# Side-chain replacements in a minibinder against an alpha/beta hydrolase

The target is an alpha/beta hydrolase family protein from Hyphomicrobiales, possibly a single domain of it.

Target sequence: MMGGRVASMIADEMLDAGKIAGLLCLGYPFHPPAKPTQLRTKHLAGLRTPTLIVQGTRDEFGTCDEVAGYELSDRIEILWLEDGDHDLKPRKSISGFSAADHLKTTAETVAAWAARLGA

Starting 66-residue minibinder: MSEEEVEFFKELAKELAKLLNADSFEVEKKGNSIIYKLSSSLGKFYMFFDPSLSPEERFSFILYVK

Modelled complex:
């Protein structure tokens, strides 16, 4: 069974074989929560596959502040969902966003991203 | 596994099918994985979700095929 991290590790092989045109990851696990220096990002710096990562800004596997310092391929775009955790769930009383708001933003962003790749 | 997480991924797949004006929308379970298959004029989307994986290995990902 292939997860999103494993998918990103073989994405360029699939791209070169003509099997995919892009990859989307929901909640990318950049590091284990208790081990923020144990990065799983080496292959991401050179990734050639168009990739969209949808990530909550509070995701304990890689927060917005942490990821800002990472070396990532220019083929990687990140949609940051304000106050989202690893499940992309925000705290409505704090952020003003609901899970439904973030779902709509995600769907619209994915559709626009795919349309750009198809063009 | 939270039913909320499963519902979010399911609703995302449905909303994408609507936004992409999908020609077909199919759901498949293989073992513990849920696979949504969308076909549209832009291409095909294969959406994978496995709620049985640990939080560290749990991913939702989509393969886009022109």
């Amino acid at each position: 069974m292939m997860g999103g991290r494993v998918a990103s590790m073989i994405a360029d092989e699939m791209l070169d074989a003509g099997k995919i045109a892009g990859l989307l990851c929901l909640g990318y696990p950049f590091h284990p929560p208790a081990k923020p220096t144990q990065l799983r990002t080496k292959h991401l710096a050179g990734l050639r596959t168009p990739t969209l990562i949808v990530q909550g800004t509070r995701d304990e596997f890689g927060t917005c502040d942490e990821v800002a310092g990472y070396e990532l391929s220019d083929r990687i775009e990140i949609l940051w969902l304000e106050d989202g955790d690893h499940d992309l769930k925000p705290r409505k009383s704090i952020s003003g966003f609901s899970a439904a708001d973030h779902l709509k933003t995600t769907a619209e962003t994915v559709a626009a991203w795919a349309a750009r790749l198809g063009a | 596994m939270s039913e909320e997480e499963v519902e979010f991924f399911k609703e995302l797949a449905k909303e994408l099918a609507k936004l992409l004006n999908a020609d077909s929308f199919e759901v498949e379970k293989k073992g513990n994985s849920i696979i949504y298959k969308l076909s549209s004029s832009l291409g095909k989307f294969y959406m994978f979700f496995d709620p049985s994986l640990s939080p560290e290995e749990r991913f939702s990902f989509i393969l886009y095929v022109k």

The site centres on the target's strand from Ala21 to Leu26 and its C-terminal helix, flanked by its N-terminus and a loop bearing His86, Asp87 and Lys89. The binder pairs its fourth strand with that strand and lays its first helix against that helix.

All structures and binding changes here are computed, and no measurement confirms them. Each step modifies the incumbent, the best design so far. Residues belong to the binder unless assigned to the target.

## 1. Positions 15, 20 and 59

The replacements are Glu15 to Val, Leu20 to Ser and Phe59 to Leu. The old residues touch, respectively, target Ala107, Ala111, and the N-terminal segment with Pro29.

Predicted binding is essentially unchanged, and the starting design stays. Val15 keeps its contact, Ser20 disengages, and Leu59 makes a backbone hydrogen bond to target Gly4 while packing along target Cys25 to Pro29. Gains and losses may cancel.

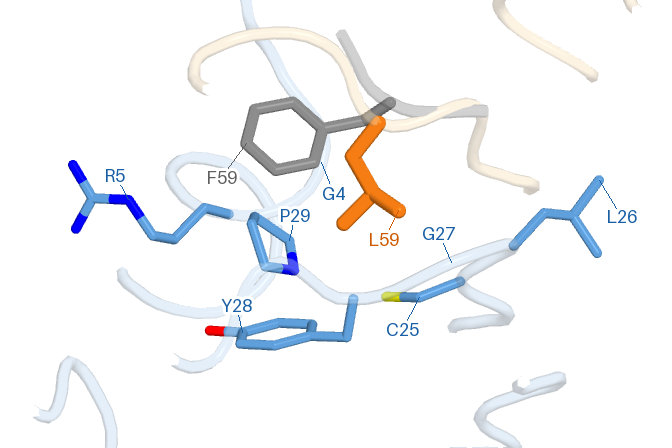
Phe59 to Leu near target Gly4 and Cys25 to Pro29, with the old side chain gray, the new orange and the target blue. Throughout, dashed lines are the polar contacts of just the one model drawn; the text counts only contacts that most of the models share.

## 2. Positions 4, 12 and 62

This step changes Glu4 to Gln, Leu12 to Ala and Ile62 to Met. Glu4 forms a salt bridge with target Lys89, Leu12 rests on target Thr106 and Ala107, and Ile62 pairs with target Leu24.

The modelled interface deteriorates. Met62 preserves the pairing and Gln4 hydrogen-bonds to the lysine, but Ala12 only grazes target Leu103. Lost hydrophobic bulk between the helices is a plausible cause.

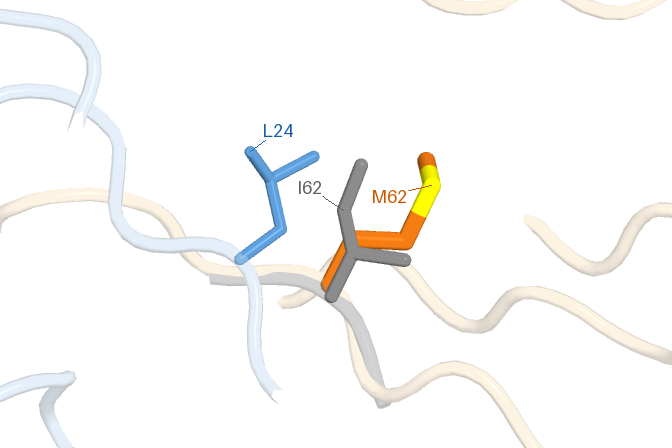
Ile62 to Met beside target Leu24.

## 3. Positions 8, 15 and 64

The step combines Phe8 to Arg, Glu15 to Asp and Tyr64 to Arg. Phe8 covers target Leu88 and Leu103, and Glu15 meets target Ala107. Tyr64 bonds to the backbone of target Ala21 and Gly22 and packs against target Ala114 and Leu117.

The variant is predicted to bind more weakly. Arg8 lies near the like-charged target Lys89, Asp15 scarcely reaches its partner, and Arg64 loses the strand pairing. Both arginines probably suit these nonpolar surfaces poorly.

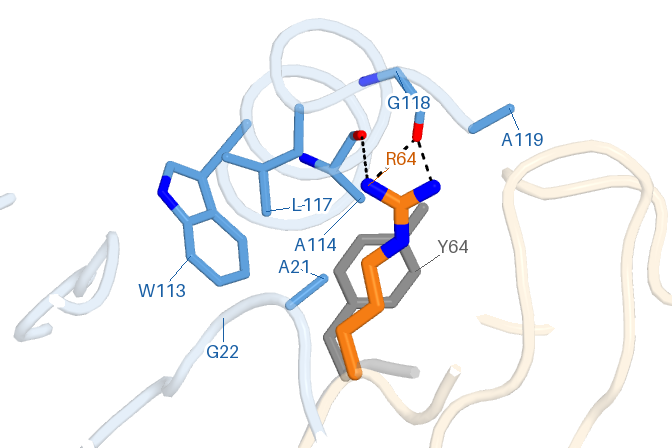
Tyr64 to Arg with target Ala21, Gly22, Ala114 and Leu117.

## 4. Positions 38, 56 and 64

Next come Leu38 to Ile, Glu56 to Asp and Tyr64 to Phe. Leu38 has no stable target contact, Glu56 meets target Arg40 and Phe61, and Tyr64 sits between the target's strand and helix.

The modelled interface improves, and all three replacements enter the incumbent. Phe64 keeps tyrosine's contacts and adds target Trp113, Asp56 loses the salt bridge to target Arg40 in this model, and Ile38 remains uninvolved. A ring without a hydroxyl may suit the hydrophobic recess better, although its contribution is not isolated.

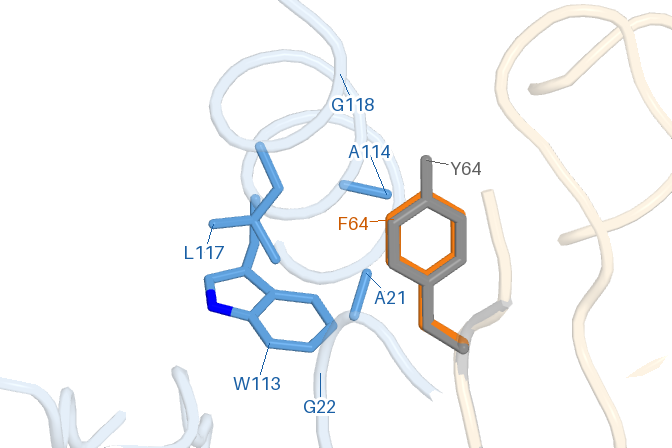
Tyr64 to Phe among target Ala21, Gly22, Trp113, Ala114 and Leu117.

## 5. Positions 5, 60 and 64

The changes are Glu5 to Arg, Ser60 to Asp and Phe64 to Leu. Glu5 lies near the like-charged target Asp87, Ser60 touches target Leu26, and Phe64 occupies the recess.

The modelled interaction stays about as strong, so the incumbent stands. Arg5 forms a salt bridge with target Asp87 and Asp60 pairs with target Leu26, while Leu64 no longer reaches target Trp113 or Leu117. Better charge matching may offset thinner packing.

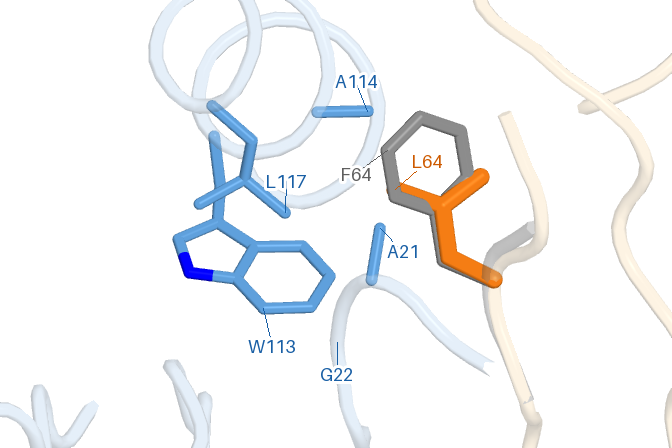
Phe64 to Leu near target Gly22, Trp113, Ala114 and Leu117.

## 6. Positions 45, 56 and 61

This variant carries Phe45 to Leu, Asp56 to Glu and Phe61 to Tyr. Phe45 touches target Ala114, and Asp56 touches the target's Phe61. The binder's Phe61 lies against target Met2 to Gly4, Ala7 and Leu23.

Predicted binding hardly moves. Leu45 loses its contact, Glu56 restores the bridge to target Arg40, and Tyr61 adds a hydrogen bond to the backbone of target Met2. Such polar gains may be worth little when they compete with water.

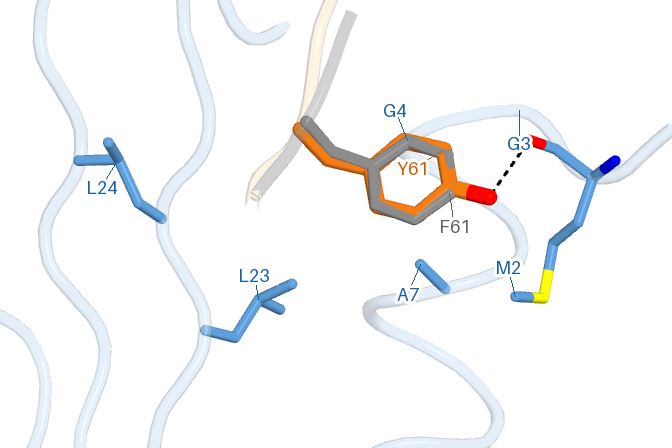
Phe61 to Tyr beside target Met2 to Gly4, Ala7 and Leu23.

## 7. Positions 59, 63 and 64

The fourth strand receives Phe59 to Tyr, Leu63 to Phe and Phe64 to Asp. In the incumbent, Phe59 touches target Met1 to Gly3, Leu63 touches target Met14 and Ile20, and Phe64 fills the recess.

The modelled interaction gets weaker. The pose shifts: Phe63 takes over the recess, Asp64 is left at its margin, Phe61 pairs with target Leu24, and Tyr59 bonds to target Gly4. The strand seems to slip by one residue, perhaps to bury a ring instead of a carboxylate.

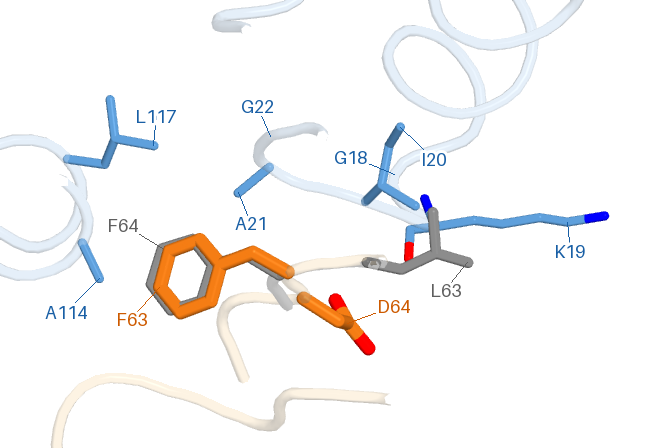
Leu63 to Phe and Phe64 to Asp near target Ile20 to Gly22, Ala114 and Leu117.

## 8. Positions 62, 64 and 66

Here the replacements are Ile62 to Thr, Phe64 to Leu and Lys66 to Asn. Ile62 and Phe64 pair with the target's strand, and Lys66 touches target Ala21.

Predicted binding is roughly unchanged. Yet Thr62 and Leu64 lose their pairing and move to target Ile20 and Lys19, while Asn66 disengages. The contacts do not explain this tolerance.

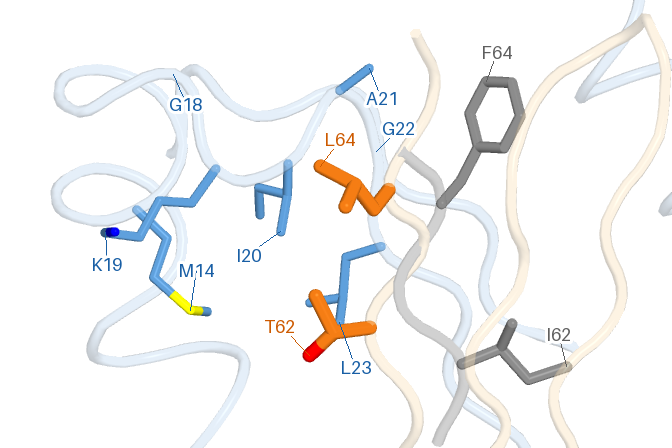
Phe64 to Leu and Ile62 to Thr along target Gly18 to Leu23.

## 9. Positions 19, 59 and 64

The step introduces Leu19 to Gly, Phe59 to Leu and Phe64 to Leu. Leu19 rests on target Ala107 and Glu108, Phe59 on the target's N-terminus, and Phe64 in the recess.

The variant is predicted to bind about as tightly as the incumbent, which remains. Gly19 makes little contact, Leu59 turns towards target Cys25 and Pro29, and Leu64 holds the pairing and reaches target Trp113. Leucine appears to be a workable substitute at position 64.

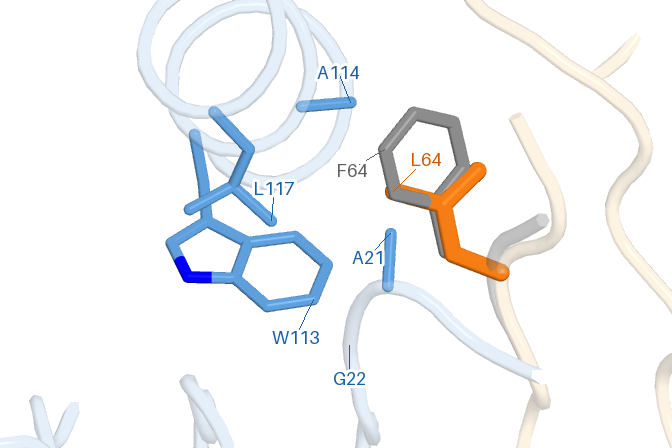
Phe64 to Leu with target Ala21, Gly22, Trp113 and Ala114.

## 10. Positions 25, 45 and 59

The changes are Phe25 to Leu, Phe45 to Leu and Phe59 to Ile. Phe25 has no lasting target contact, Phe45 touches target Ala114, and Phe59 touches target Met1 to Gly3.

Predicted binding is improved, and this variant becomes the incumbent. Leu25 stays off the interface, Leu45 only brushes its partner, and Ile59 keeps the same neighbours, while Phe64 gains target Gly118. The contacts explain little, though beta-branched isoleucine may favor the strand conformation.

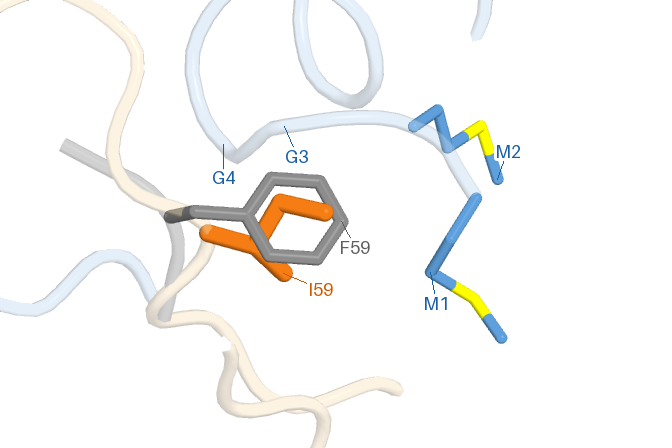
Phe59 to Ile against target Met1 to Gly4.

## 11. Positions 5, 60 and 66

This step applies Glu5 to Arg, Ser60 to Asp and Lys66 to Arg. Glu5 faces target Asp87, Ser60 pairs with target Leu26, and Lys66 bonds to the backbone of target Leu117.

The modelled interface is comparable, and nothing is carried forward. Arg5 again forms its salt bridge, and Asp60 and Arg66 preserve the hydrogen bonds. Reversing the charge at position 5 thus seems to offer little.

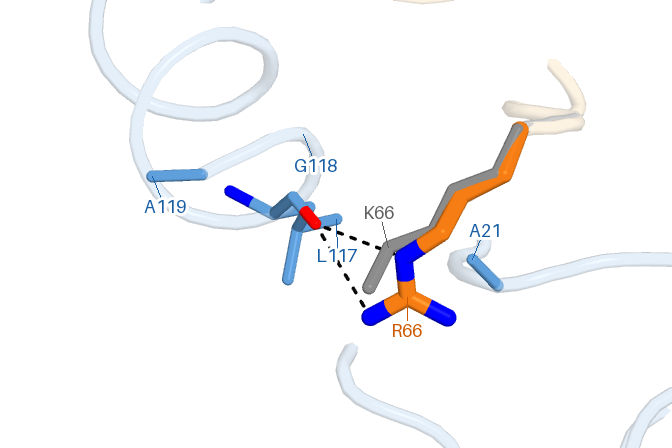
Lys66 to Arg near target Ala21 and Leu117 to Ala119.

## 12. Positions 9, 64 and 65

The variant combines Phe9 to Trp, Phe64 to Tyr and Val65 to Leu. Phe9 packs against target Leu26, Phe64 in the recess, and Val65 against target Ile20.

The modelled interface deteriorates sharply. Trp9 keeps its partner, but Tyr64 leaves the recess and Leu65 detaches. Tyrosine fitted there in the starting design, so its hydroxyl alone is an unlikely cause; the bulkier Trp9 or Leu65 may help unseat the strand.

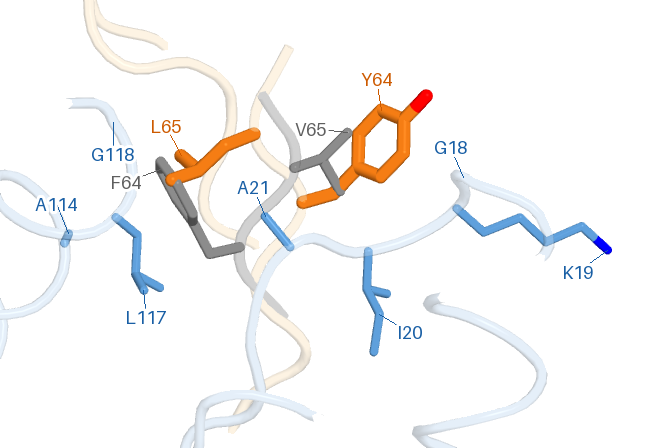
Phe64 to Tyr and Val65 to Leu near target Ile20, Ala21, Ala114 and Leu117.

## 13. Positions 8, 20 and 59

The replacements are Phe8 to Trp, Leu20 to Ala and Ile59 to Thr. The old residues touch, in order, target Leu88 and Leu103, Ala111, and Met1 to Gly3.

Predicted binding stays level. Trp8 extends to target Ala99 and Thr106, Thr59 hydrogen-bonds to the backbone of target Gly4 and Gly27, and Ala20 loses contact. There appears to be room for a larger ring at position 8.

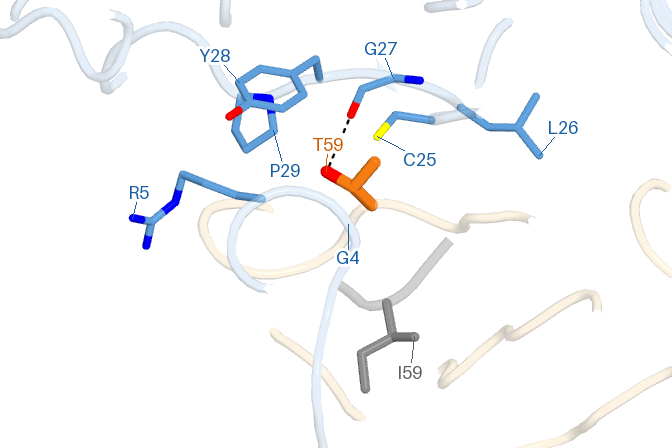
Ile59 to Thr near target Gly4 and Cys25 to Pro29, with the old binder superposed on the new pose.

## 14. Positions 4, 5 and 61

Next are Glu4 to Lys, Glu5 to Val and Phe61 to Glu. The glutamates face target Lys89 and Asp87, while Phe61 spans the target's N-terminal segment and Leu23.

The modelled interaction is about as strong as before. Lys4 loses the salt bridge, Val5 touches target Asp87 without repulsion, and Glu61 retains only target Ala7. Relief of that repulsion may compensate, but the tolerance is largely unexplained.

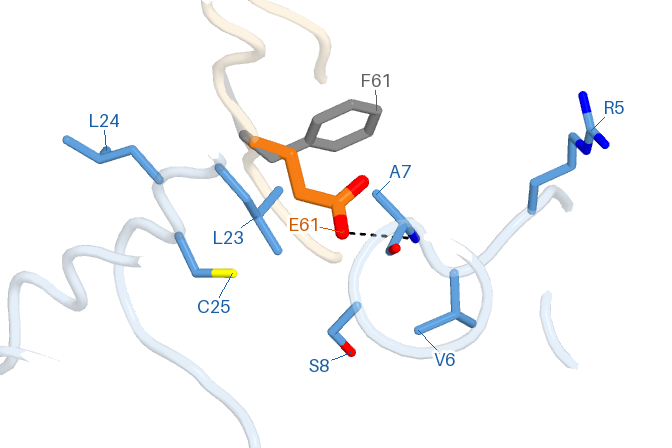
Phe61 to Glu beside target Ala7 and Leu23.

## 15. Positions 5, 61 and 64

This step makes the changes Glu5 to Ser, Phe61 to Gln and Phe64 to Ile. Glu5 adjoins target Asp87, and the rings cover target Leu23 and the recess, respectively.

The design is predicted to bind more weakly. Ser5 hydrogen-bonds to target Asp87, but Gln61 takes over the pairing with target Leu24 from Ile62, and Ile64 retreats to target Ile20. Removing both rings together may let the strand slide.

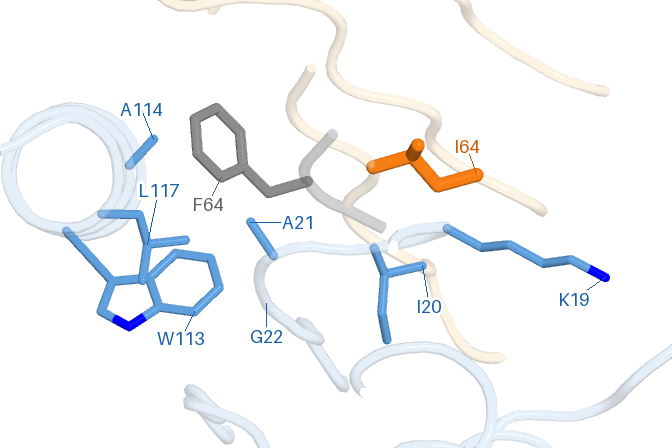
Phe64 to Ile near target Ile20, Trp113, Ala114 and Leu117.

## 16. Positions 16, 61 and 63

The variant carries Leu16 to His, Phe61 to Leu and Leu63 to Gln. Leu16 lies on target Ala107, Val110 and Ala111, Phe61 beside target Leu23, and Leu63 on target Ile20.

Predicted binding is greatly reduced. No reliable bound arrangement emerges, so new contacts cannot be assigned. Polar groups at positions 16 and 63 may disturb hydrophobic packing on both helix and strand.

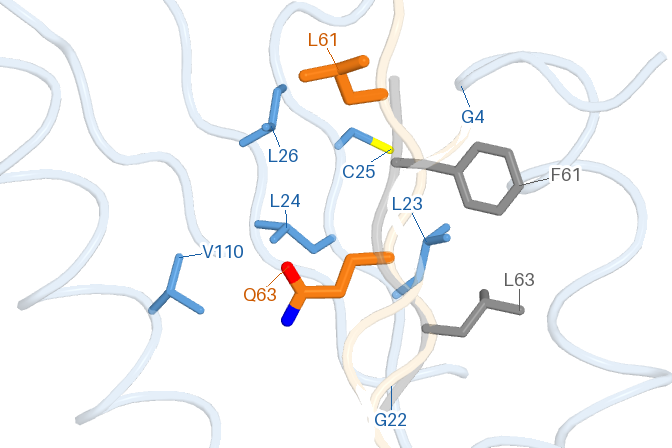
Phe61 to Leu and Leu63 to Gln with target Gly22 to Leu26 and Val110.

## 17. Positions 15, 16 and 48

Here the changes are Glu15 to Phe, Leu16 to Ala and Phe48 to Leu. Glu15 and Leu16 both touch the target's C-terminal helix, and Phe48 touches target Met1.

The modelled interaction gets much weaker. Phe15 reaches target Lys104 and Ala107, but Ala16 barely meets the helix and Leu48 disengages. Both replacements of Leu16 accompany large losses, suggesting that its bulk matters, though neither occurs alone.

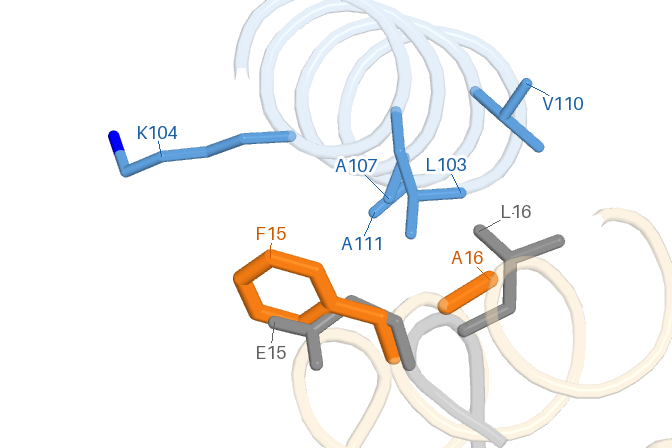
Glu15 to Phe and Leu16 to Ala against target Lys104, Ala107, Val110 and Ala111.

## 18. Positions 33, 48 and 58

The step combines Ser33 to Pro, Phe48 to Leu and Arg58 to Leu. Ser33 and Phe48 touch target Met1, while Arg58 hydrogen-bonds to target His86 and forms a salt bridge with target Asp87.

Predicted binding is reduced. None of the new residues holds a target contact. Leucine cannot reproduce arginine's polar bonds, and proline may also distort the binder's second strand.

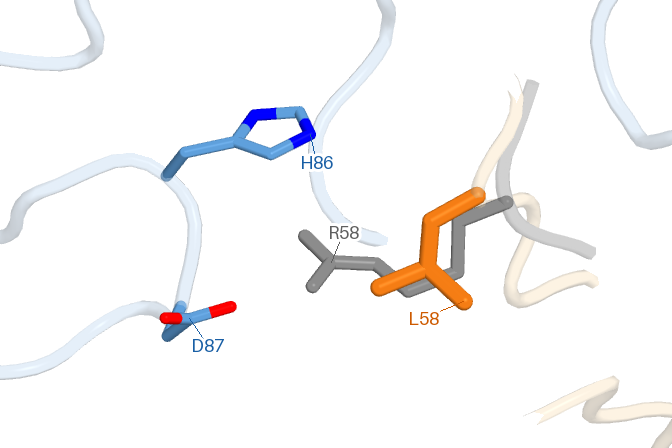
Arg58 to Leu near target His86 and Asp87.

## 19. Positions 4, 11 and 15

The replacements are Glu4 to Ile, Glu11 to Ala and Glu15 to Arg. Glu4 bridges to target Lys89, Glu11 grazes target Leu103, and Glu15 touches target Ala107.

The modelled interface is effectively unchanged. Each new residue packs against the former partner, and Arg15 also reaches target Lys104. These acidic groups seem dispensable.

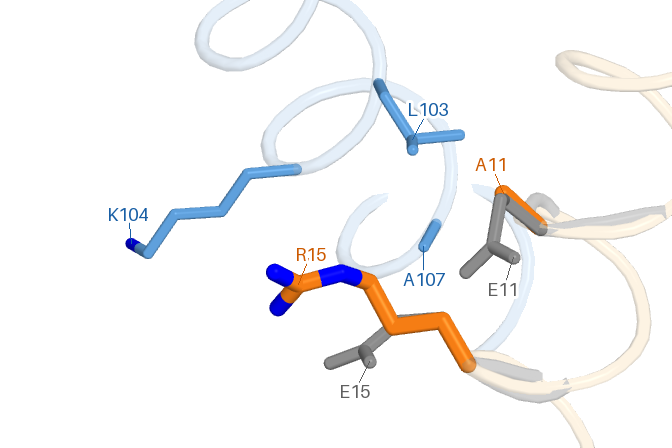
Glu15 to Arg and Glu11 to Ala beside target Leu103, Lys104 and Ala107.

## The resulting design and the target's preferences

The best design is the incumbent from step 10. It carries Ile38, Asp56 and Phe64 from step 4, together with Leu25, Leu45 and Ile59. Its interface is predicted with confidence, and in this model Asp56 does form a salt bridge with target Arg40.

Final sequence: MSEEEVEFFKELAKELAKLLNADSLEVEKKGNSIIYKISSSLGKLYMFFDPSLSPDERISFILFVK

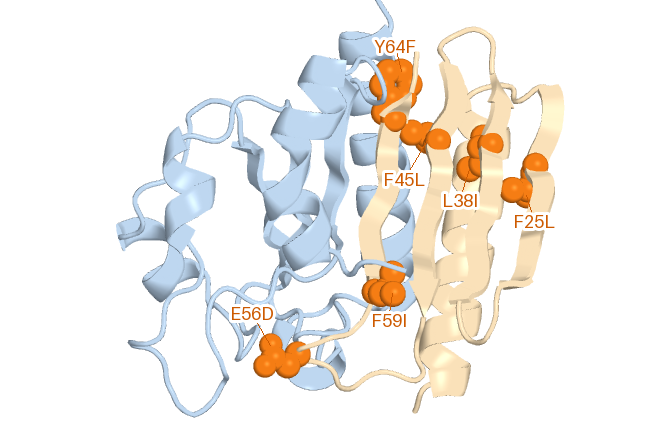
The final complex, with the target pale blue, the binder pale orange and side chains that differ from the start as orange spheres.

Because the replacements come in groups, preferences at single positions remain inferences. The predictions favor a strand paired through positions 60, 62 and 64 with target Leu26, Leu24, Gly22 and Ala21. At position 64 they favor phenylalanine, in the recess beside target Trp113, Ala114 and Leu117. Leucine is tolerated there, whereas charged residues accompany weaker predicted binding. Isoleucine appears suitable at 59, and position 61 is more permissive than its contacts suggest.

Along the binder's helix, the predictions favor an aromatic ring at 8 and leucines at 12 and 16, which supply bulk against the target's alanine-rich helix. They also favor keeping Arg58 beside target His86 and Asp87, while positions 4, 5, 11 and 15 accept varied chemistry. The changes they disfavor are shrinking Leu12 or Leu16, placing polar groups at 16 and 63, adding charge at 8 or 64, and removing the rings at 61 and 64 together.